Side-chain preferences of a minibinder against a YwqK family antitoxin

A phenylalanine set in a strand, with an arginine and glutamates nearby, marked the site examined here on the YwqK family antitoxin of a Stenotrophomonas toxin-antitoxin system. The binder was a 69-residue helical minibinder. All structures and binding effects described below were computed, and none should be taken as an experimental observation.

Target sequence: MKNSSLKVVENHFPSGKLESRGTQVDGQWIGIFQRWHESGALFGESEYIDGQLNGMIREWSEDGLLLLSAAVKDGEFHGPYKSWWDSGLLKEEGTFQAGKRIGRYTWYKVDGSVWRSSDIVRD

Starting binder sequence: MKEKIKEIEKLSKVMKRLYMRGLISYKQYKEFNDWAKAFKEKGEDTNYEEYFEKYQSLADEKPIVREDR

Co-folded model of the target and the binder:
């Protein structure tokens, strides 16, 4: 049985600014992984279990606008999903199951009006 | 030429999401962006197909690439 080692791993841009931070067990990501623009603004935040994306993913513009908030299970979208235009207006919202859109799913135009809304039924 | 640039832009969106999520390194992401920029600025690169396939293959190895386009 191997001894597990828990290690905070930070990487830096050539400038020395923080580029990414996460926790690893035996070289695999666990928990929250974060990545920054070189400007210092948070860029991405992703949850890991045993080296795989599992939990929530959030992504931001350099100006701090949330662009994506999505649930992930075993490396695939699974659960609530929202994305936004760079304006801050909603772009897509709905639910995924095992990597596929299901149920009520809405796509919006850049002006905020609905482009398409569908009730997607899984076999 | 325009077709190749469109394909690079599609791949660029995937590569950015892989990078943001920790699935590729800063070095890999920078190398891709440097190549893509050079191709767009210079026009032709004798190695377009080789480099495009290299980065497309890297992107295709990751489990969450298709749903993020």
């Amino acid at each position: 049985m191997k001894n597990s080692s828990l290690k905070v791993v930070e990487n830096h841009f050539p400038s020395g600014k923080l580029e990414s931070r996460g926790t690893q067990v035996d070289g695999q990501w666990i928990g929250i992984f974060q990545r920054w623009h070189e400007s210092g603004a948070l860029f991405g935040e992703s949850e890991y279990i045993d080296g795989q994306l599992n939990g929530m993913i959030r992504e931001w513009s350099e100006d701090g606008l949330l662009l994506l908030s999505a649930a992930v299970k075993d490396g695939e979208f699974h659960g609530p999903y929202k994305s936004w235009w760079d304006s801050g207006l909603l772009k897509e919202e709905g639910t995924f199951q095992a990597g596929k859109r299901i149920g009520r799913y809405t796509w919006y135009k850049v002006d905020g009006s609905v482009w398409r809304s569908s009730d997607i039924v899984r076999d | 030429m325009k077709e190749k640039i469109k394909e690079i832009e599609k791949l660029s969106k995937v590569m950015k999401r892989l990078y943001m999520r920790g699935l590729i390194s800063y070095k890999q992401y920078k190398e891709f962006n440097d190549w893509a920029k050079a191709f767009k600025e210079k026009g032709e690169d004798t190695n377009y197909e080789e480099y495009f396939e290299k980065y497309q293959s890297l992107a295709d190895e990751k489990p969450i690439v298709r749903e993020d386009r």

In the starting model, the binder's first helix lay against that phenylalanine, the target's Phe43, touching it through Lys16, Tyr19 and Met20. Binder Tyr19 also hydrogen-bonded to target Glu19 and, through the backbone, to Arg35, while binder Arg21 formed a salt bridge with target Glu59. From the second helix, Tyr26 rested on the target's Phe13, Pro14 and Glu19, and the binder's tail reached target Phe77. Each mutant carried one or more swaps and was compared with the running best, initially this design. Swaps always refer to binder residues.

With Met20Ala, predicted binding improved. The methionine, in the first helix, had packed against target Phe43 and Glu59, and the alanine kept both contacts with only a methyl group. A short side chain that favors helices may have let the binder settle against the strands without having to accommodate a long, flexible one. Binder Glu67 lost its salt bridge to target Arg101, but the mutant still became the running best.

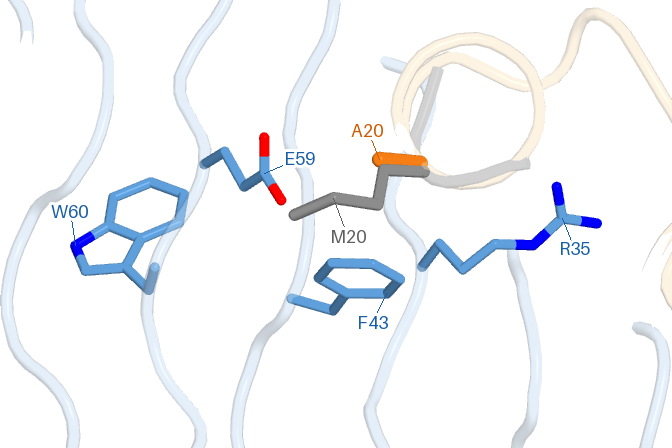
Met20Ala beside target Arg35, Phe43, Glu59 and Trp60, with the old side chain in gray, the new one in orange and target residues in blue. In every panel, a dashed line is a polar contact in that particular model; some don't hold up in repeat predictions, and the text doesn't count them.

Swapped into the running best, Arg21Tyr and Asp68Glu together left predicted binding about the same. At the end of the first helix, Arg21 had made a backbone hydrogen bond to target Tyr48 and packed on Ile57. The tyrosine retained these, added a backbone bond to Ser46 and reached Leu53. In the tail, Asp68 had only grazed target Arg101, and the glutamate found no lasting partner. The added contacts brought no net benefit, and neither swap was kept.

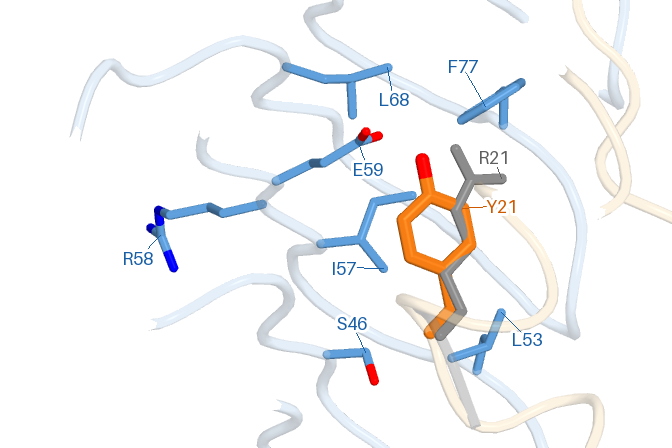
Arg21Tyr among target residues including Ser46, Leu53, Ile57 and Glu59.

Set against the running best, the Val65Glu mutant was predicted to bind about equally well. Neither valine nor glutamate held a steady contact with the target from this tail position, which probably explained why the new charge mattered so little. Binder Arg21 gained some packing on target Glu59, but the running best was unchanged.

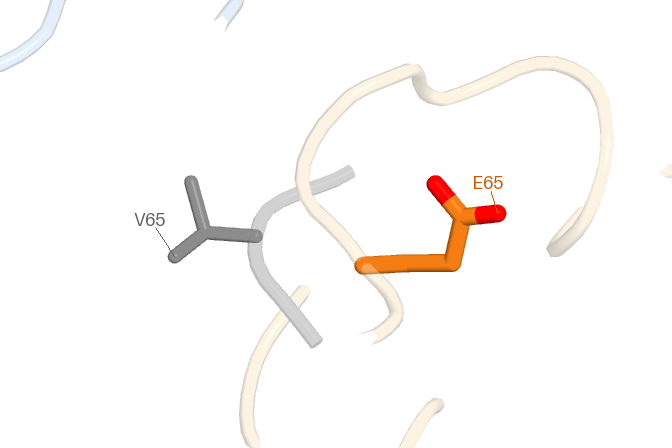
Val65Glu, with the old binder laid onto the new pose and no target residue near enough to draw.

When introduced into this binder, Ala20Arg impaired predicted binding. The arginine packed on target Phe43 and Glu59, as alanine had, and also formed a salt bridge with Glu59. Such a bridge has to repay the cost of stripping water from both charges and ordering a long side chain, and here it apparently did not. Since methionine had also fared worse than alanine, the position seemed to prefer a short side chain, and Ala20 stayed.

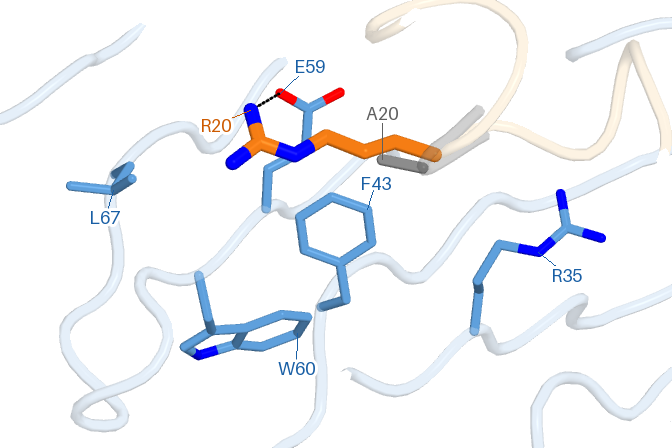
Ala20Arg beside target Arg35, Phe43, Glu59, Trp60 and Leu67.

With Ala20Gly, Tyr26Leu and Glu67Arg, predicted binding weakened sharply. The mutant could not be placed reliably on the target, so its contacts were unknown. Glycine removed the methyl group that had met target Phe43 and Glu59, and it tends to destabilize helices. Leucine replaced the ring that had rested on target Phe13, Pro14 and Glu19, while arginine reversed the charge of a tail residue that had lain against Phe77 and Tyr81. Any of these could have contributed, and all were discarded.

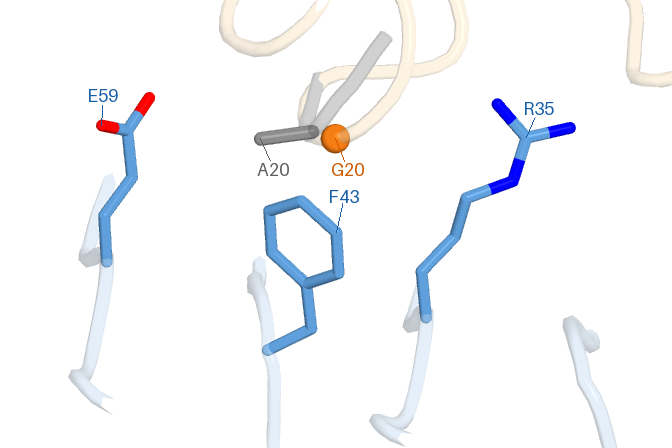
Ala20Gly with target Arg35, Phe43 and Glu59.

Placed in the running best, Ser25Pro did not appreciably alter modelled binding. The serine, in the loop leading into the second helix, had only brushed target Arg35, and the proline did likewise. The loop seemed to tolerate a stiffer backbone without profiting from it, and serine was retained.

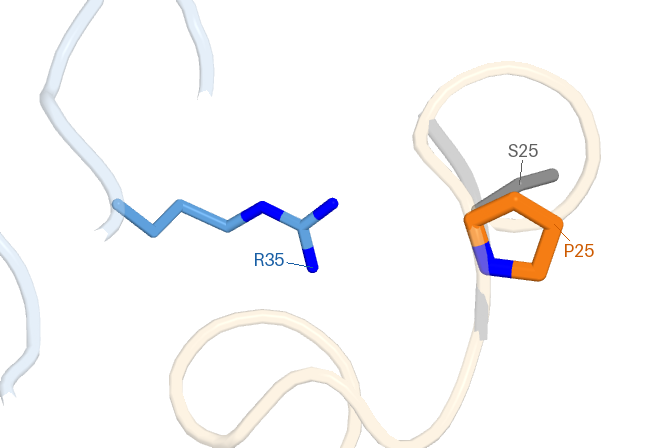
Ser25Pro next to target Arg35.

The Lys27Glu mutant and the running best were likewise predicted to bind about the same. This position in the second helix had no steady contact with the target before or after the charge reversal. Elsewhere, binder Asp68 came close to the like-charged target Glu92, with no evident penalty overall. The swap was not carried forward.

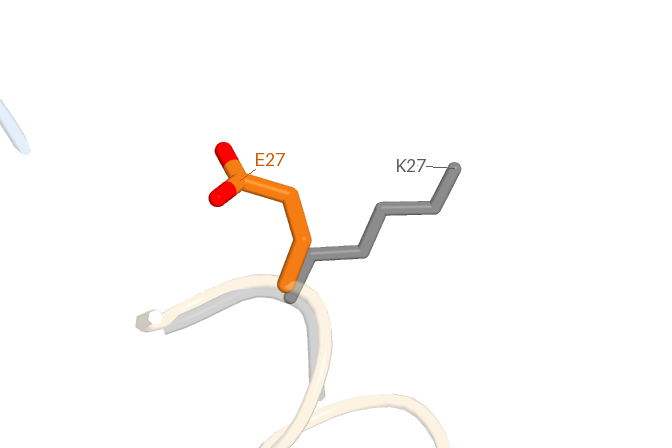
Lys27Glu, with no target residue close enough to be drawn.

When introduced together, Tyr19Asp and Gly22Tyr severely impaired predicted binding. No dependable model of the complex emerged. Binder Tyr19 had packed on target Glu19, Arg35 and Phe43 and hydrogen-bonded to Glu19, whereas aspartate would offer little surface and bring a negative charge toward that glutamate. Gly22, in the loop after the first helix, had made a backbone hydrogen bond to target Trp29, and a tyrosine might have crowded this close approach. The two effects could not be separated, and the mutant was set aside.

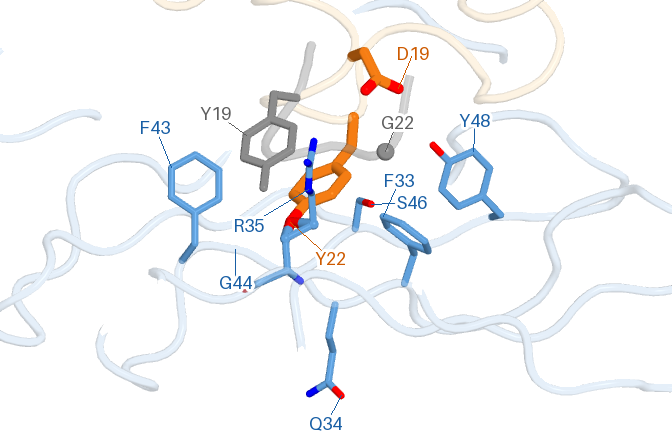
Gly22Tyr and Tyr19Asp with target residues including Phe33, Arg35, Phe43 and Tyr48.

With Arg21Phe and Trp35Phe, modelled binding strengthened. Phe21 preserved the arginine's backbone bond to target Tyr48 and its contact with Ile57, added a backbone bond to Ser46, and packed on Ser46, Arg58, Glu59 and Leu68. Binder Arg17 also came to rest on target Leu68. A nonpolar ring plausibly suited this patch of aliphatic side chains and the hydrocarbon portions of charged ones. Position 35, in the binder's second helix, had no steady target contact with either residue, but an effect through the fold could not be excluded. Both swaps entered the running best.

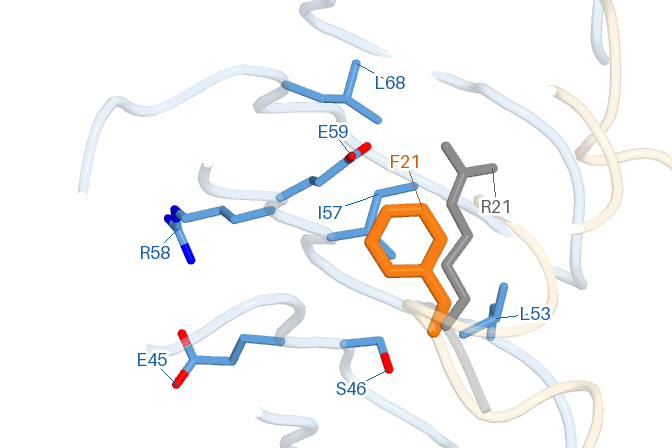
Arg21Phe among target residues including Ser46, Ile57, Arg58, Glu59 and Leu68.

Swapped into the running best, Phe21Tyr and Leu23Lys reduced predicted binding. The tyrosine kept both backbone bonds and gained a hydrogen bond to target Glu59, but it touched Leu53 and no longer packed on Arg58 or Leu68. Lys23 lay on target Leu53 as the leucine had, placing a charged residue against a hydrophobic one. Binder Val65 gained contact with target Phe77, while Arg17, Tyr26 and Ile64 lost Leu68, Pro14 and Glu76, respectively. Added polarity at either swapped position may have been responsible, and the pair was dropped.

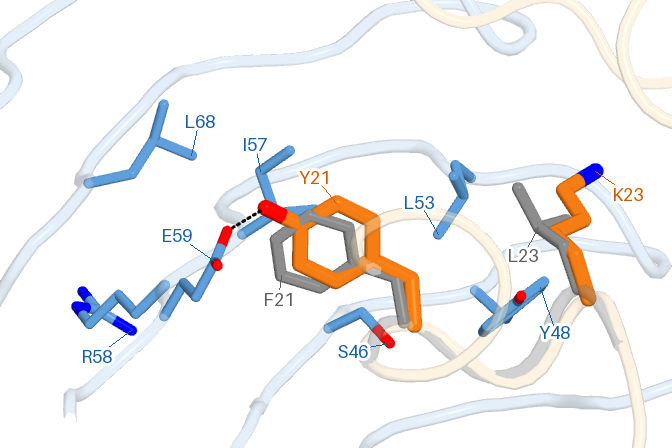
Phe21Tyr and Leu23Lys with target residues including Tyr48, Leu53, Ile57 and Glu59.

Compared with the running best, the mutant carrying Lys16Ile and Ala20His was predicted to bind far more weakly. Its position on the target was too uncertain to yield contacts. Both original residues had touched target Phe43 from the first helix. A bulky histidine would be consistent with the earlier cost of large side chains at position 20, but a branched isoleucine might also have fitted poorly where the flexible lysine had lain. Neither was kept.

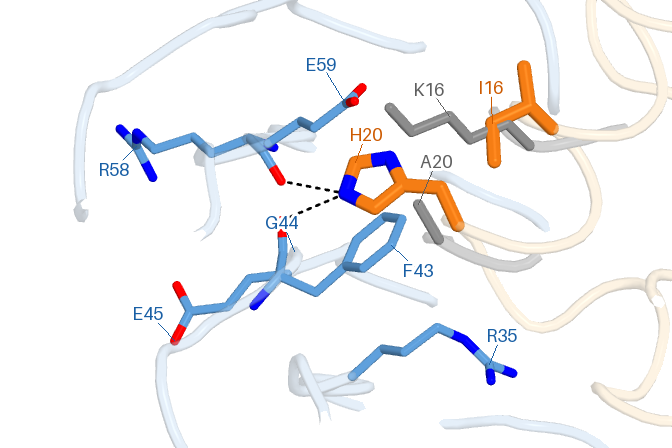
Ala20His and Lys16Ile with target residues including Arg35, Phe43, Glu45 and Glu59.

When introduced into this binder, Val14Ala, Asp45Val and Tyr55Phe improved predicted binding. They lay in the first helix, a loop and the third helix, respectively, and none made steady contact with the target before or after. The only change noted at the interface was that binder Arg17 left target Leu68, so the contacts did not explain the gain. An effect on the binder's own fold was possible, though no single swap could be credited. This mutant became the running best.

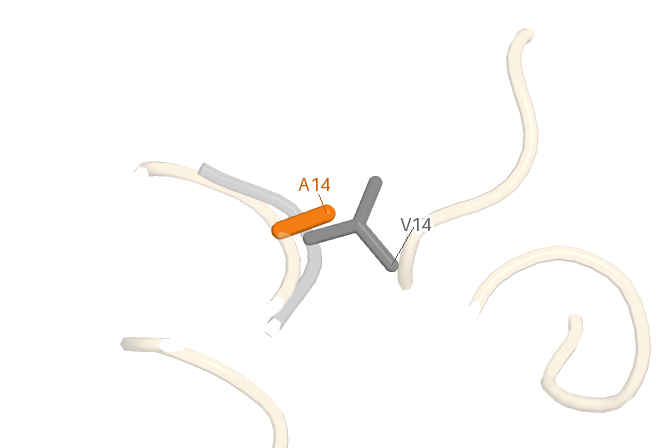
Val14Ala, with no target residue within drawing range.

With Tyr19Glu and Ala20Trp, predicted binding fell steeply. Again the complex could not be modelled with confidence. The glutamate removed the ring that had spanned target Glu19, Arg35 and Phe43 and risked repelling Glu19, while tryptophan put the largest side chain where alanine had met Phe43. Either might have been enough to unseat the helix, and both were rejected.

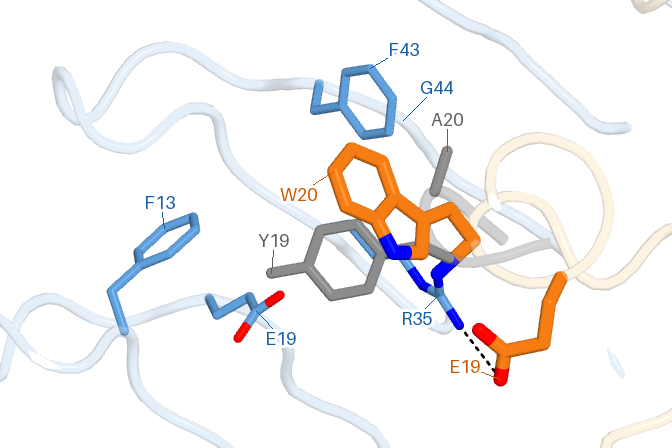
Ala20Trp and Tyr19Glu with target Phe13, Glu19, Arg35, Phe43 and Gly44.

Made in the running best, Phe21Met and Ser25Asp had little effect on predicted binding. Methionine maintained the backbone bonds to target Ser46 and Tyr48 and the packing on Ser46, Ile57 and Glu59, though not on Arg58 or Leu68. Asp25, like the serine, scarcely reached target Arg35. Binder Asp68 gained a salt bridge to target Arg122, and Tyr26 lost contact with target Glu19. Unless these changes offset one another, position 21 seemed to need nonpolar bulk more than a ring as such. The running best stood.

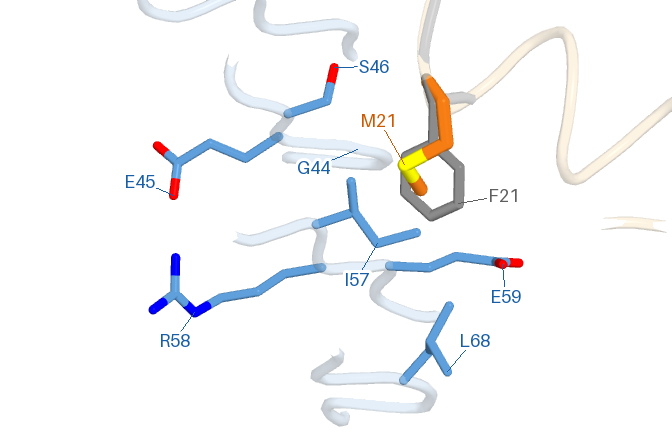
Phe21Met among target residues including Ser46, Ile57, Arg58, Glu59 and Leu68.

Relative to the running best, the Gly22Ser mutant bound more weakly in the prediction. Where glycine had made a backbone hydrogen bond to target Trp29, serine hydrogen-bonded to that residue and packed on both it and Phe33. Binder Arg17 also gained a salt bridge to target Glu59 and contact with Leu68, and Phe21 touched Gly44. However, binder Tyr19 lost its packing on target Glu19 and Phe43, and Phe21 lost its backbone bond to Ser46. Even a small side chain in this turn appeared to displace its neighbors, so glycine remained.

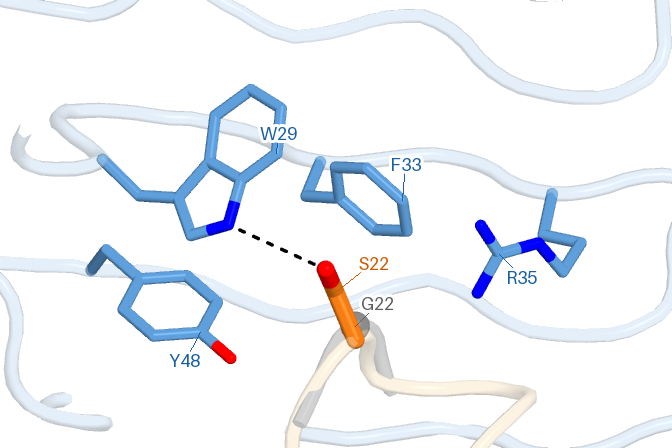
Gly22Ser with target Trp29, Phe33, Arg35 and Tyr48.

When introduced together, Tyr19Phe, Ala20Pro and Pro63Tyr greatly impaired predicted binding. No trustworthy binding arrangement was found. Phenylalanine lacked the hydroxyl that Tyr19 could offer target Glu19, proline was liable to distort the helix where Ala20 met target Phe43, and tyrosine replaced a tail proline that had packed on target Glu76. The proline at position 20 was a plausible cause, but it was not tested alone, and none of the swaps was adopted.

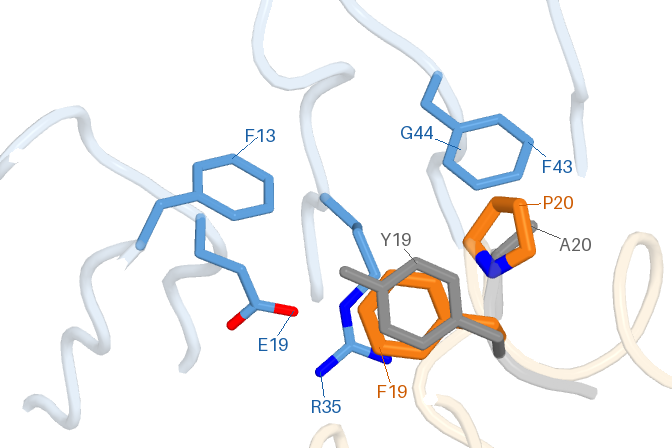
Ala20Pro and Tyr19Phe, with the mutant laid onto the earlier design's pose, beside target Phe13, Glu19, Arg35, Phe43 and Gly44.

The best design overall combined Val14Ala, Met20Ala, Arg21Phe, Trp35Phe, Asp45Val and Tyr55Phe. It was predicted to bind far better than the starting design, and its interface was modelled with confidence.

Final binder sequence: MKEKIKEIEKLSKAMKRLYAFGLISYKQYKEFNDFAKAFKEKGEVTNYEEYFEKFQSLADEKPIVREDR

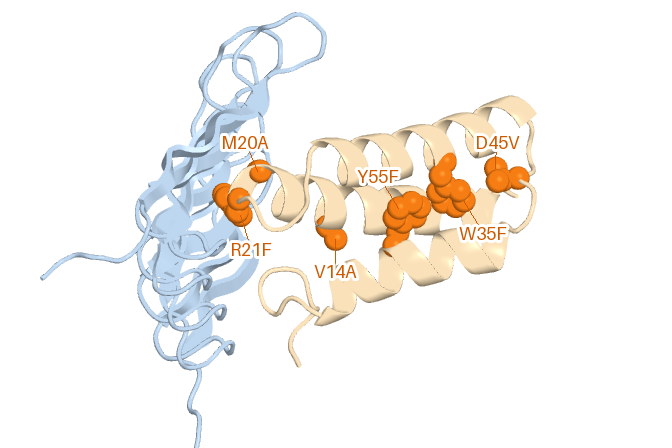
The whole final complex, with the target in pale blue, the binder in pale orange and side chains that differ from the start as orange spheres.

Taken together, the predictions favored an interface carried by the end of the binder's first helix and the following loop. They favored alanine at position 20 against target Phe43, a nonpolar side chain such as phenylalanine or methionine at 21 against Ser46, Ile57 and Glu59, and glycine at 22 beside Trp29. Backbone hydrogen bonds to target Trp29, Arg35, Ser46 and Tyr48 held this segment in the model. Binder Tyr19 across target Glu19, Arg35 and Phe43 appeared worth preserving, as did Lys16 on Phe43, Leu23 on Tyr48 and Leu53, and Tyr26 on Phe13 and Pro14, although each was only ever replaced alongside other swaps. Binder positions 25, 27, 65 and 68 tolerated the changes tried. The predictions argued against long side chains at 20, against even a small one at 22, and against adding salt bridges or hydrogen bonds at the expense of close packing.